The target is the type I-E CRISPR-associated protein Cse2/CasB.

Target sequence: MSGGTYLSFMRDADVRQVLLGWWGDLEINRADRATLRRCRSAGEVALHPAYHRLRRALRGSNSVNSEALAVVAGLLAHVRVDNPGLEFPAQMARPKGEGRGAAVSGLRFRRLLRIEQREDLLGPIIRVVALLGGKANVASLADSVYWWNENTRKRWALAYYENAPEEK

Starting nanobody, numbered sequentially along the chain: EVQLQESGGGLVQAGGSLRLSCAASGRTFSRYNMGWFRQAPGKEREFVAEILRRGGPPYYADSVKGRFTISRDNAKNTVYLQMNSLKPEDTAVYYCAAYRVGPRLQKYWGQGTQVTVSS

Predicted structure:
């Protein structure tokens, strides 16, 4: 609809379906998932055929940032269950049980927001996904990491603090 | 390939409910992620809801969350859209869609069913 090559996993159902299909196929293609989970950098991810299948599937009318997508692919290999009810930053804020604090502490969340370079998200976000039990909003996580910038960080802060219980 | 046929549309009062059905023909129904879209006169077709072939929580447009529920019955090759608390703004032709997972997105459409919500 808007002009240009803006790729949005959250707002474009076709683009989201390509991503979800690829991510879901990792459940069947366990060797691909295992290999991607061992990657420690976008460069390592970019060497694997599974990443290139995603990149090729997203081309067409979209301009694709290959480096951003490599970080996304590496992170999504750590998500076991798609949980689309809340945006990813809100999921970090919601307690895992009644009377508990945020699933991701305010301190850890603030450290995430100081990360400026997308590739540096890989390790910290893998740990966050583990804290969430492997459950994450796949499209929201992908969109946020793909467009990791100051505006994204500001939106994350708003979503987190609107959903986090008061820290004690 | 898959062919899709919607049913269940009609005229309903605001606040009422309707259930749309989409029957899919073909042995490969389980290969498709399924969705509902709608198009009001003079507007572009917009996403409503989708449900993945492997299950999991469905996706919904913000405008229908809490009021609409998508479901699928693989034994009957059918996807449903339960629409509650209908508003005049929900008036549209509703289309069923099937997405085939693969190296390129393949999307198939039904012919649509009219939903009209009177105030």
């Amino acid at each position: 609809m808007s002009g240009g090559t803006y790729l949005s996993f959250m707002r474009d159902a076709d683009v989201r379906q390509v991503l979800l299909g690829w991510w879901g196929d990792l459940e069947i293609n366990r060797a691909d998932r295992a290999t991607l989970r061992r990657c420690r950098s976008a460069g390592e991810v970019a060497l694997h055929p599974a990443y290139h299948r995603l990149r090729r599937a997203l081309r067409g009318s979209n301009s694709v940032n290959s480096e951003a997508l490599a970080v996304v692919a590496g992170l999504l290999a750590h998500v076991r269950v798609d949980n689309p009810g809340l945006e990813f930053p809100a999921q970090m804020a919601r307690p895992k049980g009644e009377g508990r604090g945020a699933a991701v502490s305010g301190l850890r969340f603030r450290r995430l927001l100081r990360i400026e370079q997308r590739e540096d998200l890989l390790g910290p976000i893998i740990r966050v996904v583990a804290l969430l039990g492997g459950k994450a909003n796949v499209a929201s996580l992908a969109d946020s990491v793909y467009w990791w910038n100051e505006n994204t960080r500001k939106r994350w802060a708003l979503a987190y603090y609107e959903n986090a219980p008061e820290e004690k | 390939e898959v062919q899709l046929q919607e049913s269940g549309g009609g005229l309903v009062q605001a606040g009422g409910s309707l259930r749309l059905s989409c029957a899919a023909s073909g042995r490969t129904f389980s290969r498709y992620n399924m969705g509902w879209f709608r198009q009001a006169p003079g507007k572009e077709r917009e996403f409503v809801a989708e449900i993945l072939r492997r299950g999991g929580p469905p996706y919904y447009a913000d405008s229908v969350k809490g009021r609409f529920t998508i479901s699928r019955d693989n034994a009957k090759n059918t996807v449903y859209l339960q629409m509650n608390s209908l508003k005049p703004e929900d008036t549209a032709v509703y289309y069923c869609a099937a997405y085939r997972v693969g190296p390129r997105l393949q999307k198939y459409w039904g012919q649509g069913t009219q939903v009209t919500v009177s105030s």

All structures and binding effects described here are computed, not measured.

The first variant swaps two nanobody residues, R54H in CDR2 and K107H in CDR3. The starting design has no reliable placement on the target, so what the old residues touch is unknown. From what the model says, the pair likely diminishes binding. The variant cannot be placed either, so contacts offer no explanation. The starting design remains the parent, the best design so far and the one on which new swaps are made.

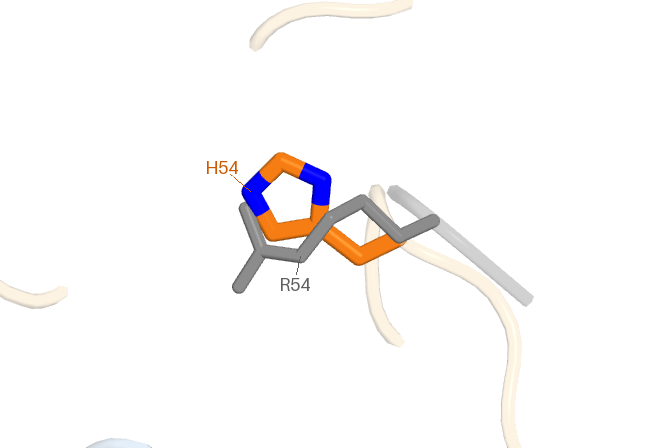
R54H with the old binder laid onto the new pose, the old side chain gray and the new one orange; target residues, blue in close-ups, are too distant to be drawn. In every panel, a dashed line is a polar contact in that particular model; the text follows the consensus of the predictions, so the two can differ.

V101P and L105I both alter CDR3 residues whose partners are unknown. Predicted binding goes down. Proline restricts the backbone and isoleucine branches close to it, so the loop may change shape, but the pose is too uncertain to tell.

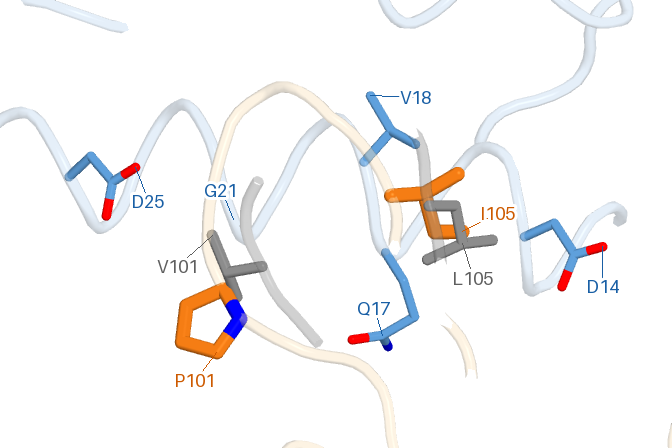
V101P and L105I with target residues D14, Q17, V18, G21 and D25.

N33Y adds an aromatic ring to CDR1 while Y99L removes one from CDR3, again with no known contacts to start from. Next to the parent, this variant is predicted to bind the target worse. No dependable pose emerges, and the effects of the two swaps cannot be separated.

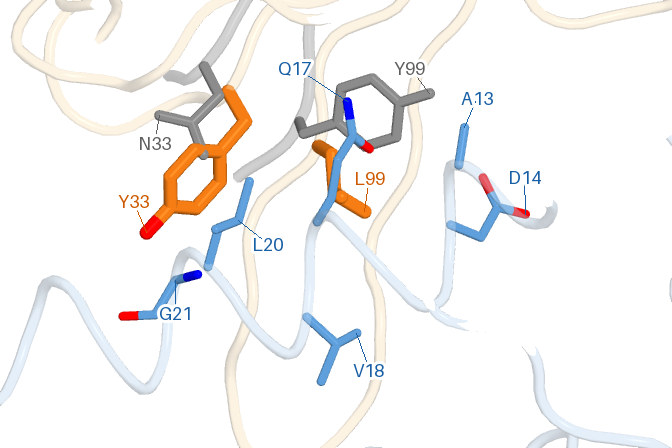
N33Y and Y99L with target residues A13, D14, Q17, V18, L20 and G21.

E50Y and R54E remove one charge and reverse another in CDR2, whose position on the target is unresolved. The model suggests that they likely weaken binding. The placement stays uncertain, leaving the cause open.

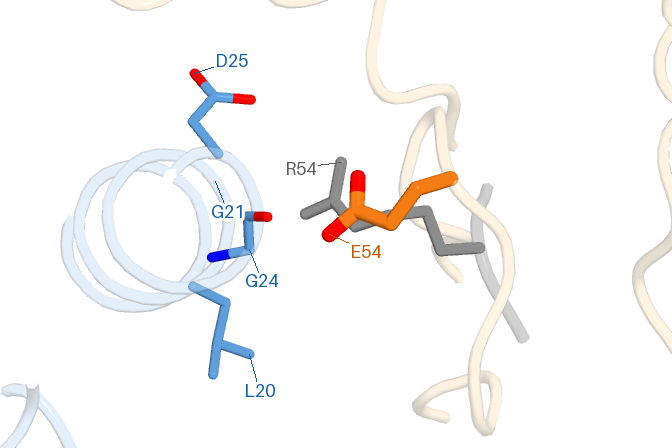
R54E with target residues L20, G21, G24 and D25.

Y99Q, on its own, trades a CDR3 ring with no assigned partner for a flexible amide. Computed binding falls. Both variants that replace Y99 lose ground, which hints that the tyrosine is useful, though neither gives a pose that could show why.

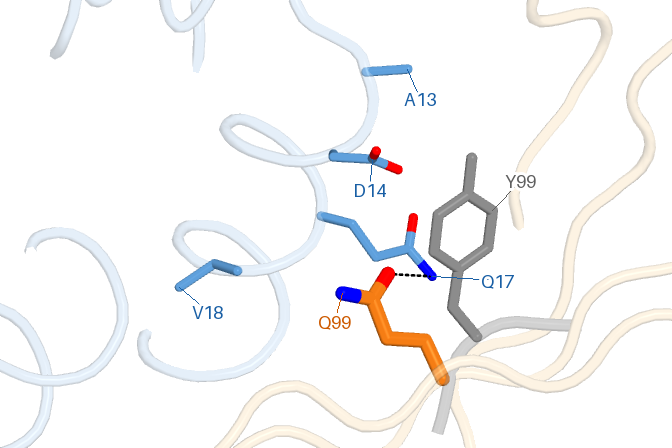
Y99Q with target residues A13, D14, Q17 and V18.

R53F puts an aromatic ring in CDR2, and L105K puts a positive charge in CDR3. Neither old residue has established contacts. Compared with the parent, still the starting design, the variant is expected to bind worse. It too lacks a trustworthy pose, so either swap could be responsible.

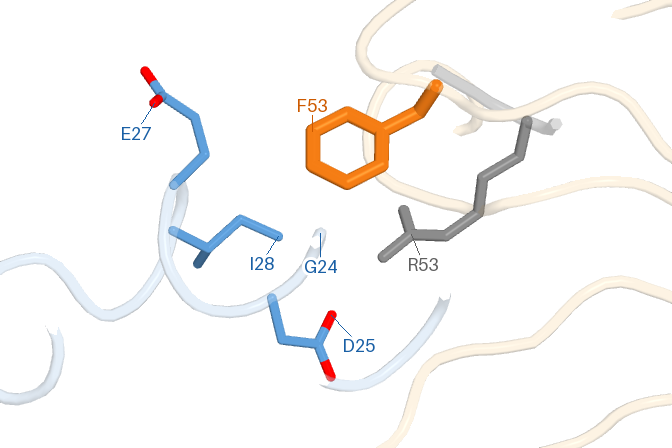
R53F with target residues G24, D25, E27 and I28.

R53W and L105F make those same two positions aromatic. According to the model, they likely enhance binding, and this variant becomes the parent. The nanobody now has a well-defined pose, with its W53 lying against target G24, E27 and I28, and its F105 against target V18.

Glycine in a helix leaves an open patch that a broad ring can cover, which may be why tryptophan suits the surface at target G24. Phenylalanine, meanwhile, gives target V18 a nonpolar partner. The earlier pairing of F53 with K105 may have suffered from the smaller ring, the added charge or both. No variant isolates either swap, so the credit belongs to the pair.

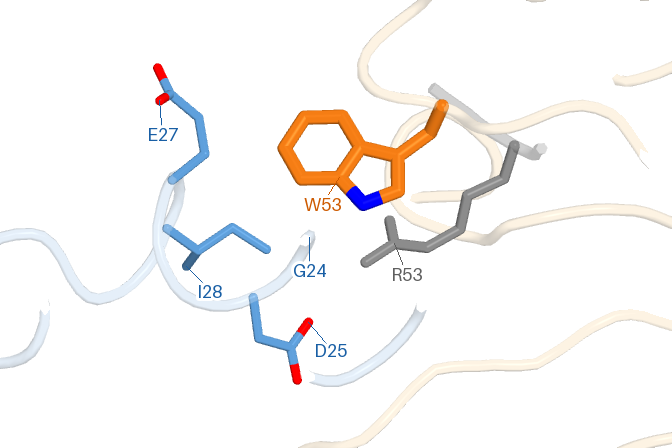
R53W with target residues G24, D25, E27 and I28.

The next variant combines Y59W in CDR2 with K107H in CDR3. In the parent, Y59 rests against target R16, L20 and P84 and hydrogen-bonds to D82, while K107 forms a salt bridge with target D14 and a hydrogen bond to Q17. Predicted binding drops sharply, and the pose is no longer reliable. Tryptophan lacks the tyrosine hydroxyl, and histidine is shorter than lysine and mostly uncharged, so polar links may be lost at both sites. The parent is kept.

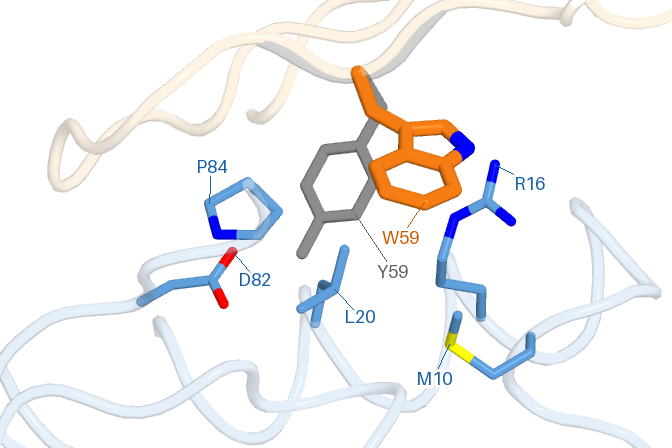
Y59W laid onto the parent's pose, with target residues M10, R16, L20, D82 and P84.

F105I and K107L replace the CDR3 ring that touches target V18 and the lysine that reaches target D14 and Q17. Next to the parent, this variant is predicted to bind far worse, and the model cannot settle where it sits. Leucine's side chain can make neither of the lysine's polar bonds, and isoleucine offers less surface than phenylalanine. Every variant lacking K107 fares worse, which suggests that its charge matters, although each carries a second swap.

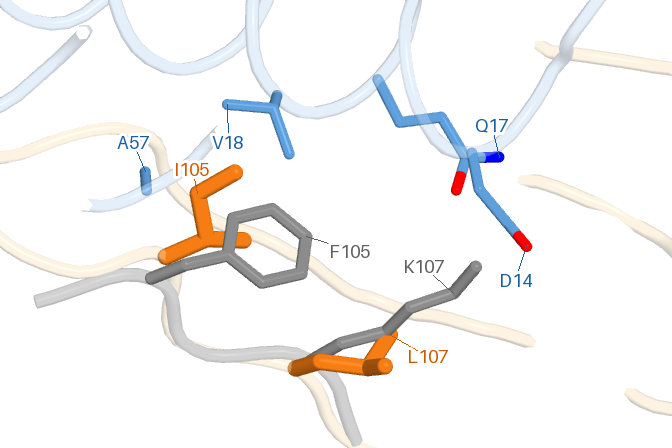
F105I and K107L laid onto the parent's pose, with target residues D14, Q17, V18 and A57.

R54V changes a CDR2 arginine in mixed surroundings. It lies along target W23, G24 and E27, hydrogen-bonds to the backbone of W23 and R80, and forms a salt bridge with E27, but it also sits near the like-charged target R33. From what the model says, the swap likely diminishes binding. Valine still touches W23, G24 and E27 but makes none of the polar bonds. Those bonds apparently outweigh any repulsion from R33, and the arginine stays.

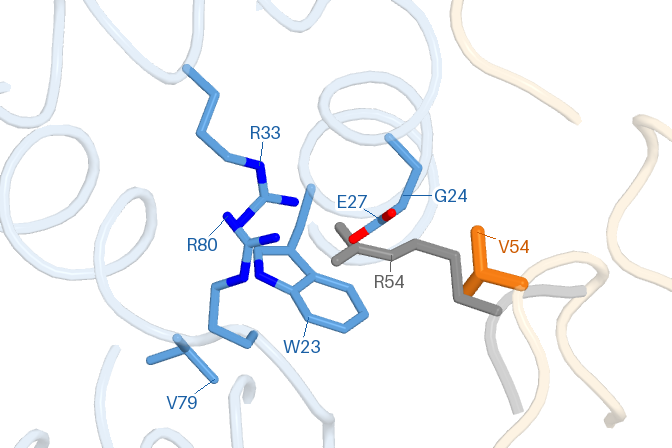
R54V with target residues W23, G24, E27, R33, V79 and R80.

G55N and P57S come together in CDR2. The glycine has no consistent contact with the target, and the proline touches target P84. Predicted binding goes up by a wide margin, and both swaps pass into the new parent.

N55 now meets target V81 and D82 and hydrogen-bonds to the D82 backbone. S57 keeps the contact with target P84, adds one with D82, and hydrogen-bonds to both the backbone and the side chain of that aspartate. Nanobody R54 gives up its bond to the target R80 backbone. Loops often leave backbone groups free for hydrogen bonding, so small polar side chains plausibly suit this target loop, though the share due to each swap is unknown.

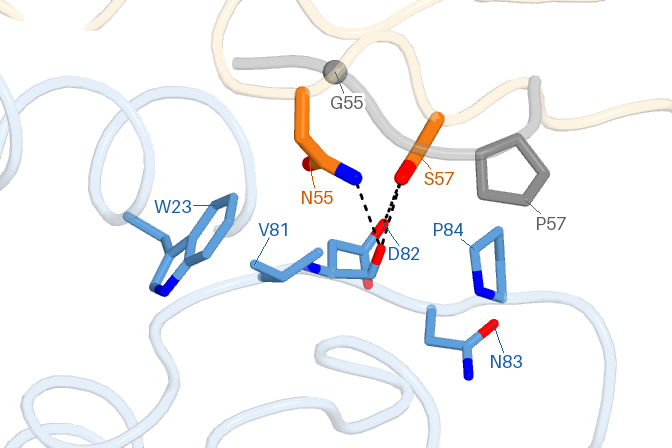
G55N and P57S with target residues W23, V81, D82, N83 and P84.

V101F enlarges a CDR3 residue that touches target V18, G21 and W22. Compared with the parent, the variant is expected to bind better, and it takes over as parent. The ring keeps those contacts and extends to the target's own R53, L54 and A57, probably filling space between helices that valine cannot reach. The hydrogen bond from nanobody R54 to the target R80 backbone also returns and may contribute.

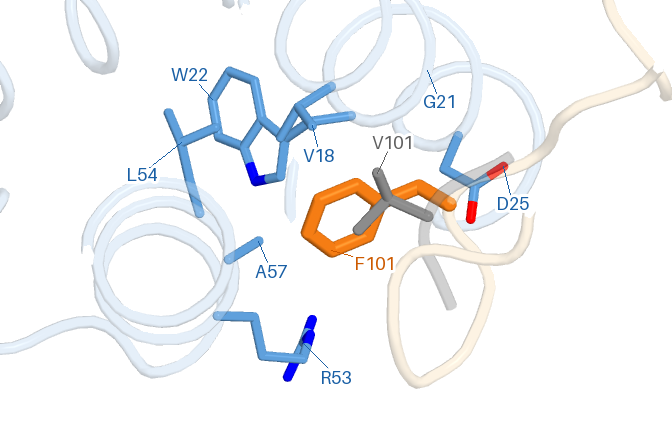
V101F with target residues V18, G21, W22, D25, R53, L54 and A57.

R54E, this time alone, reverses the charge of the nanobody arginine that pairs with target E27 and bonds to the backbone of target W23 and R80. The model indicates that it likely weakens binding greatly, and no reliable pose remains. Glutamate might seem a good partner for the nearby target R33, but it would also face E27 and could not donate hydrogen bonds to backbone carbonyls. As with valine, the loss of arginine's polar bonds is a likely cause, here perhaps compounded by repulsion.

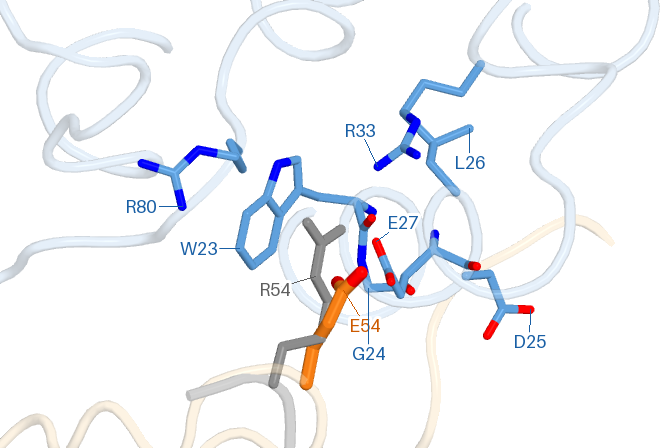
R54E laid onto the parent's pose, with target residues W23, G24, D25, L26, E27, R33 and R80.

F101W enlarges the CDR3 ring that spans target V18, G21, W22, R53, L54 and A57. Computed binding goes down, so phenylalanine is retained. Tryptophan keeps all those neighbors, also touches target D25, and hydrogen-bonds to the V18 backbone. Elsewhere, however, target D25 loses its salbridge partner, nanobody R100, and its hydrogen bond with the nanobody G102 backbone, while nanobody S57 no longer rests against target D82. The bulkier ring seems to displace its surroundings, so a swap is best judged across the whole interface.

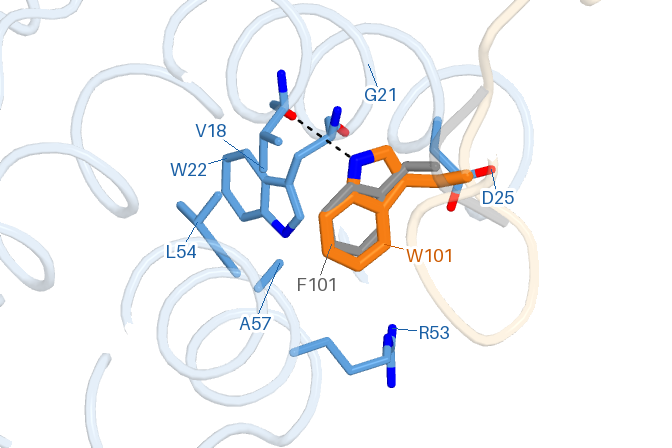
F101W with target residues V18, G21, W22, D25, R53, L54 and A57.

R54L and N55I make adjacent CDR2 positions hydrophobic. In the parent, R54 has its polar bonds to target W23, E27 and R80, while N55 at this stage touches only target V81. Next to the parent, the variant is predicted to bind far worse, and its placement becomes uncertain. Leucine cannot replace the arginine's bonds, in keeping with the other swaps at position 54, but isoleucine at 55 may add to the loss.

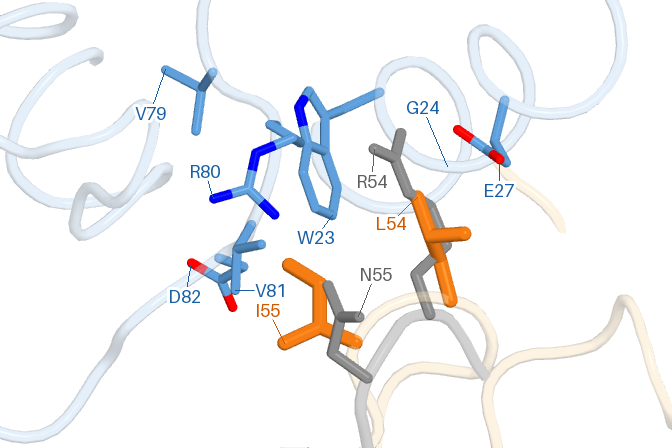
R54L and N55I laid onto the parent's pose, with target residues W23, G24, E27, V79, R80, V81 and D82.

The best design overall carries R53W, G55N, P57S, V101F and L105F. It has a well-defined modelled interface and is predicted to bind far better than the starting nanobody.

Final sequence: EVQLQESGGGLVQAGGSLRLSCAASGRTFSRYNMGWFRQAPGKEREFVAEILWRNGSPYYADSVKGRFTISRDNAKNTVYLQMNSLKPEDTAVYYCAAYRFGPRFQKYWGQGTQVTVSS

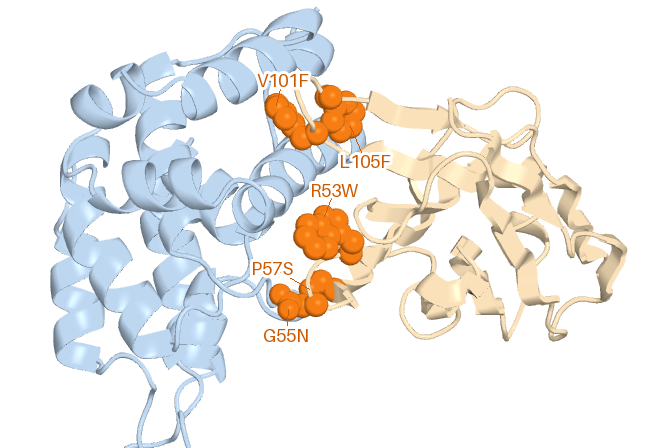
The whole final complex, with the target pale blue, the nanobody pale orange and the side chains that differ from the start shown as orange spheres.

For this target, the predictions favor a binder that lays aromatic rings on the helices: W53 over target G24 and I28, F101 between target W22 and A57, and F105 against target Q17 and V18. Around the rings they favor matched charges, with nanobody R54, R100 and K107 meeting target E27, D25 and D14, respectively, and nanobody E50 meeting target R16. Along the target loop from V81 to P84, they favor the small polar pair N55 and S57, beside a Y59 that hydrogen-bonds to target D82. Single swaps directly support arginine at 54 and phenylalanine at 101, while the other preferences rest on paired swaps or modelled contacts.

The predictions argue against a hydrophobic or acidic residue at binder position 54 and, less certainly, against replacing Y59 or K107. They also disfavor tryptophan at 101, where extra contact comes at the expense of neighboring polar bonds.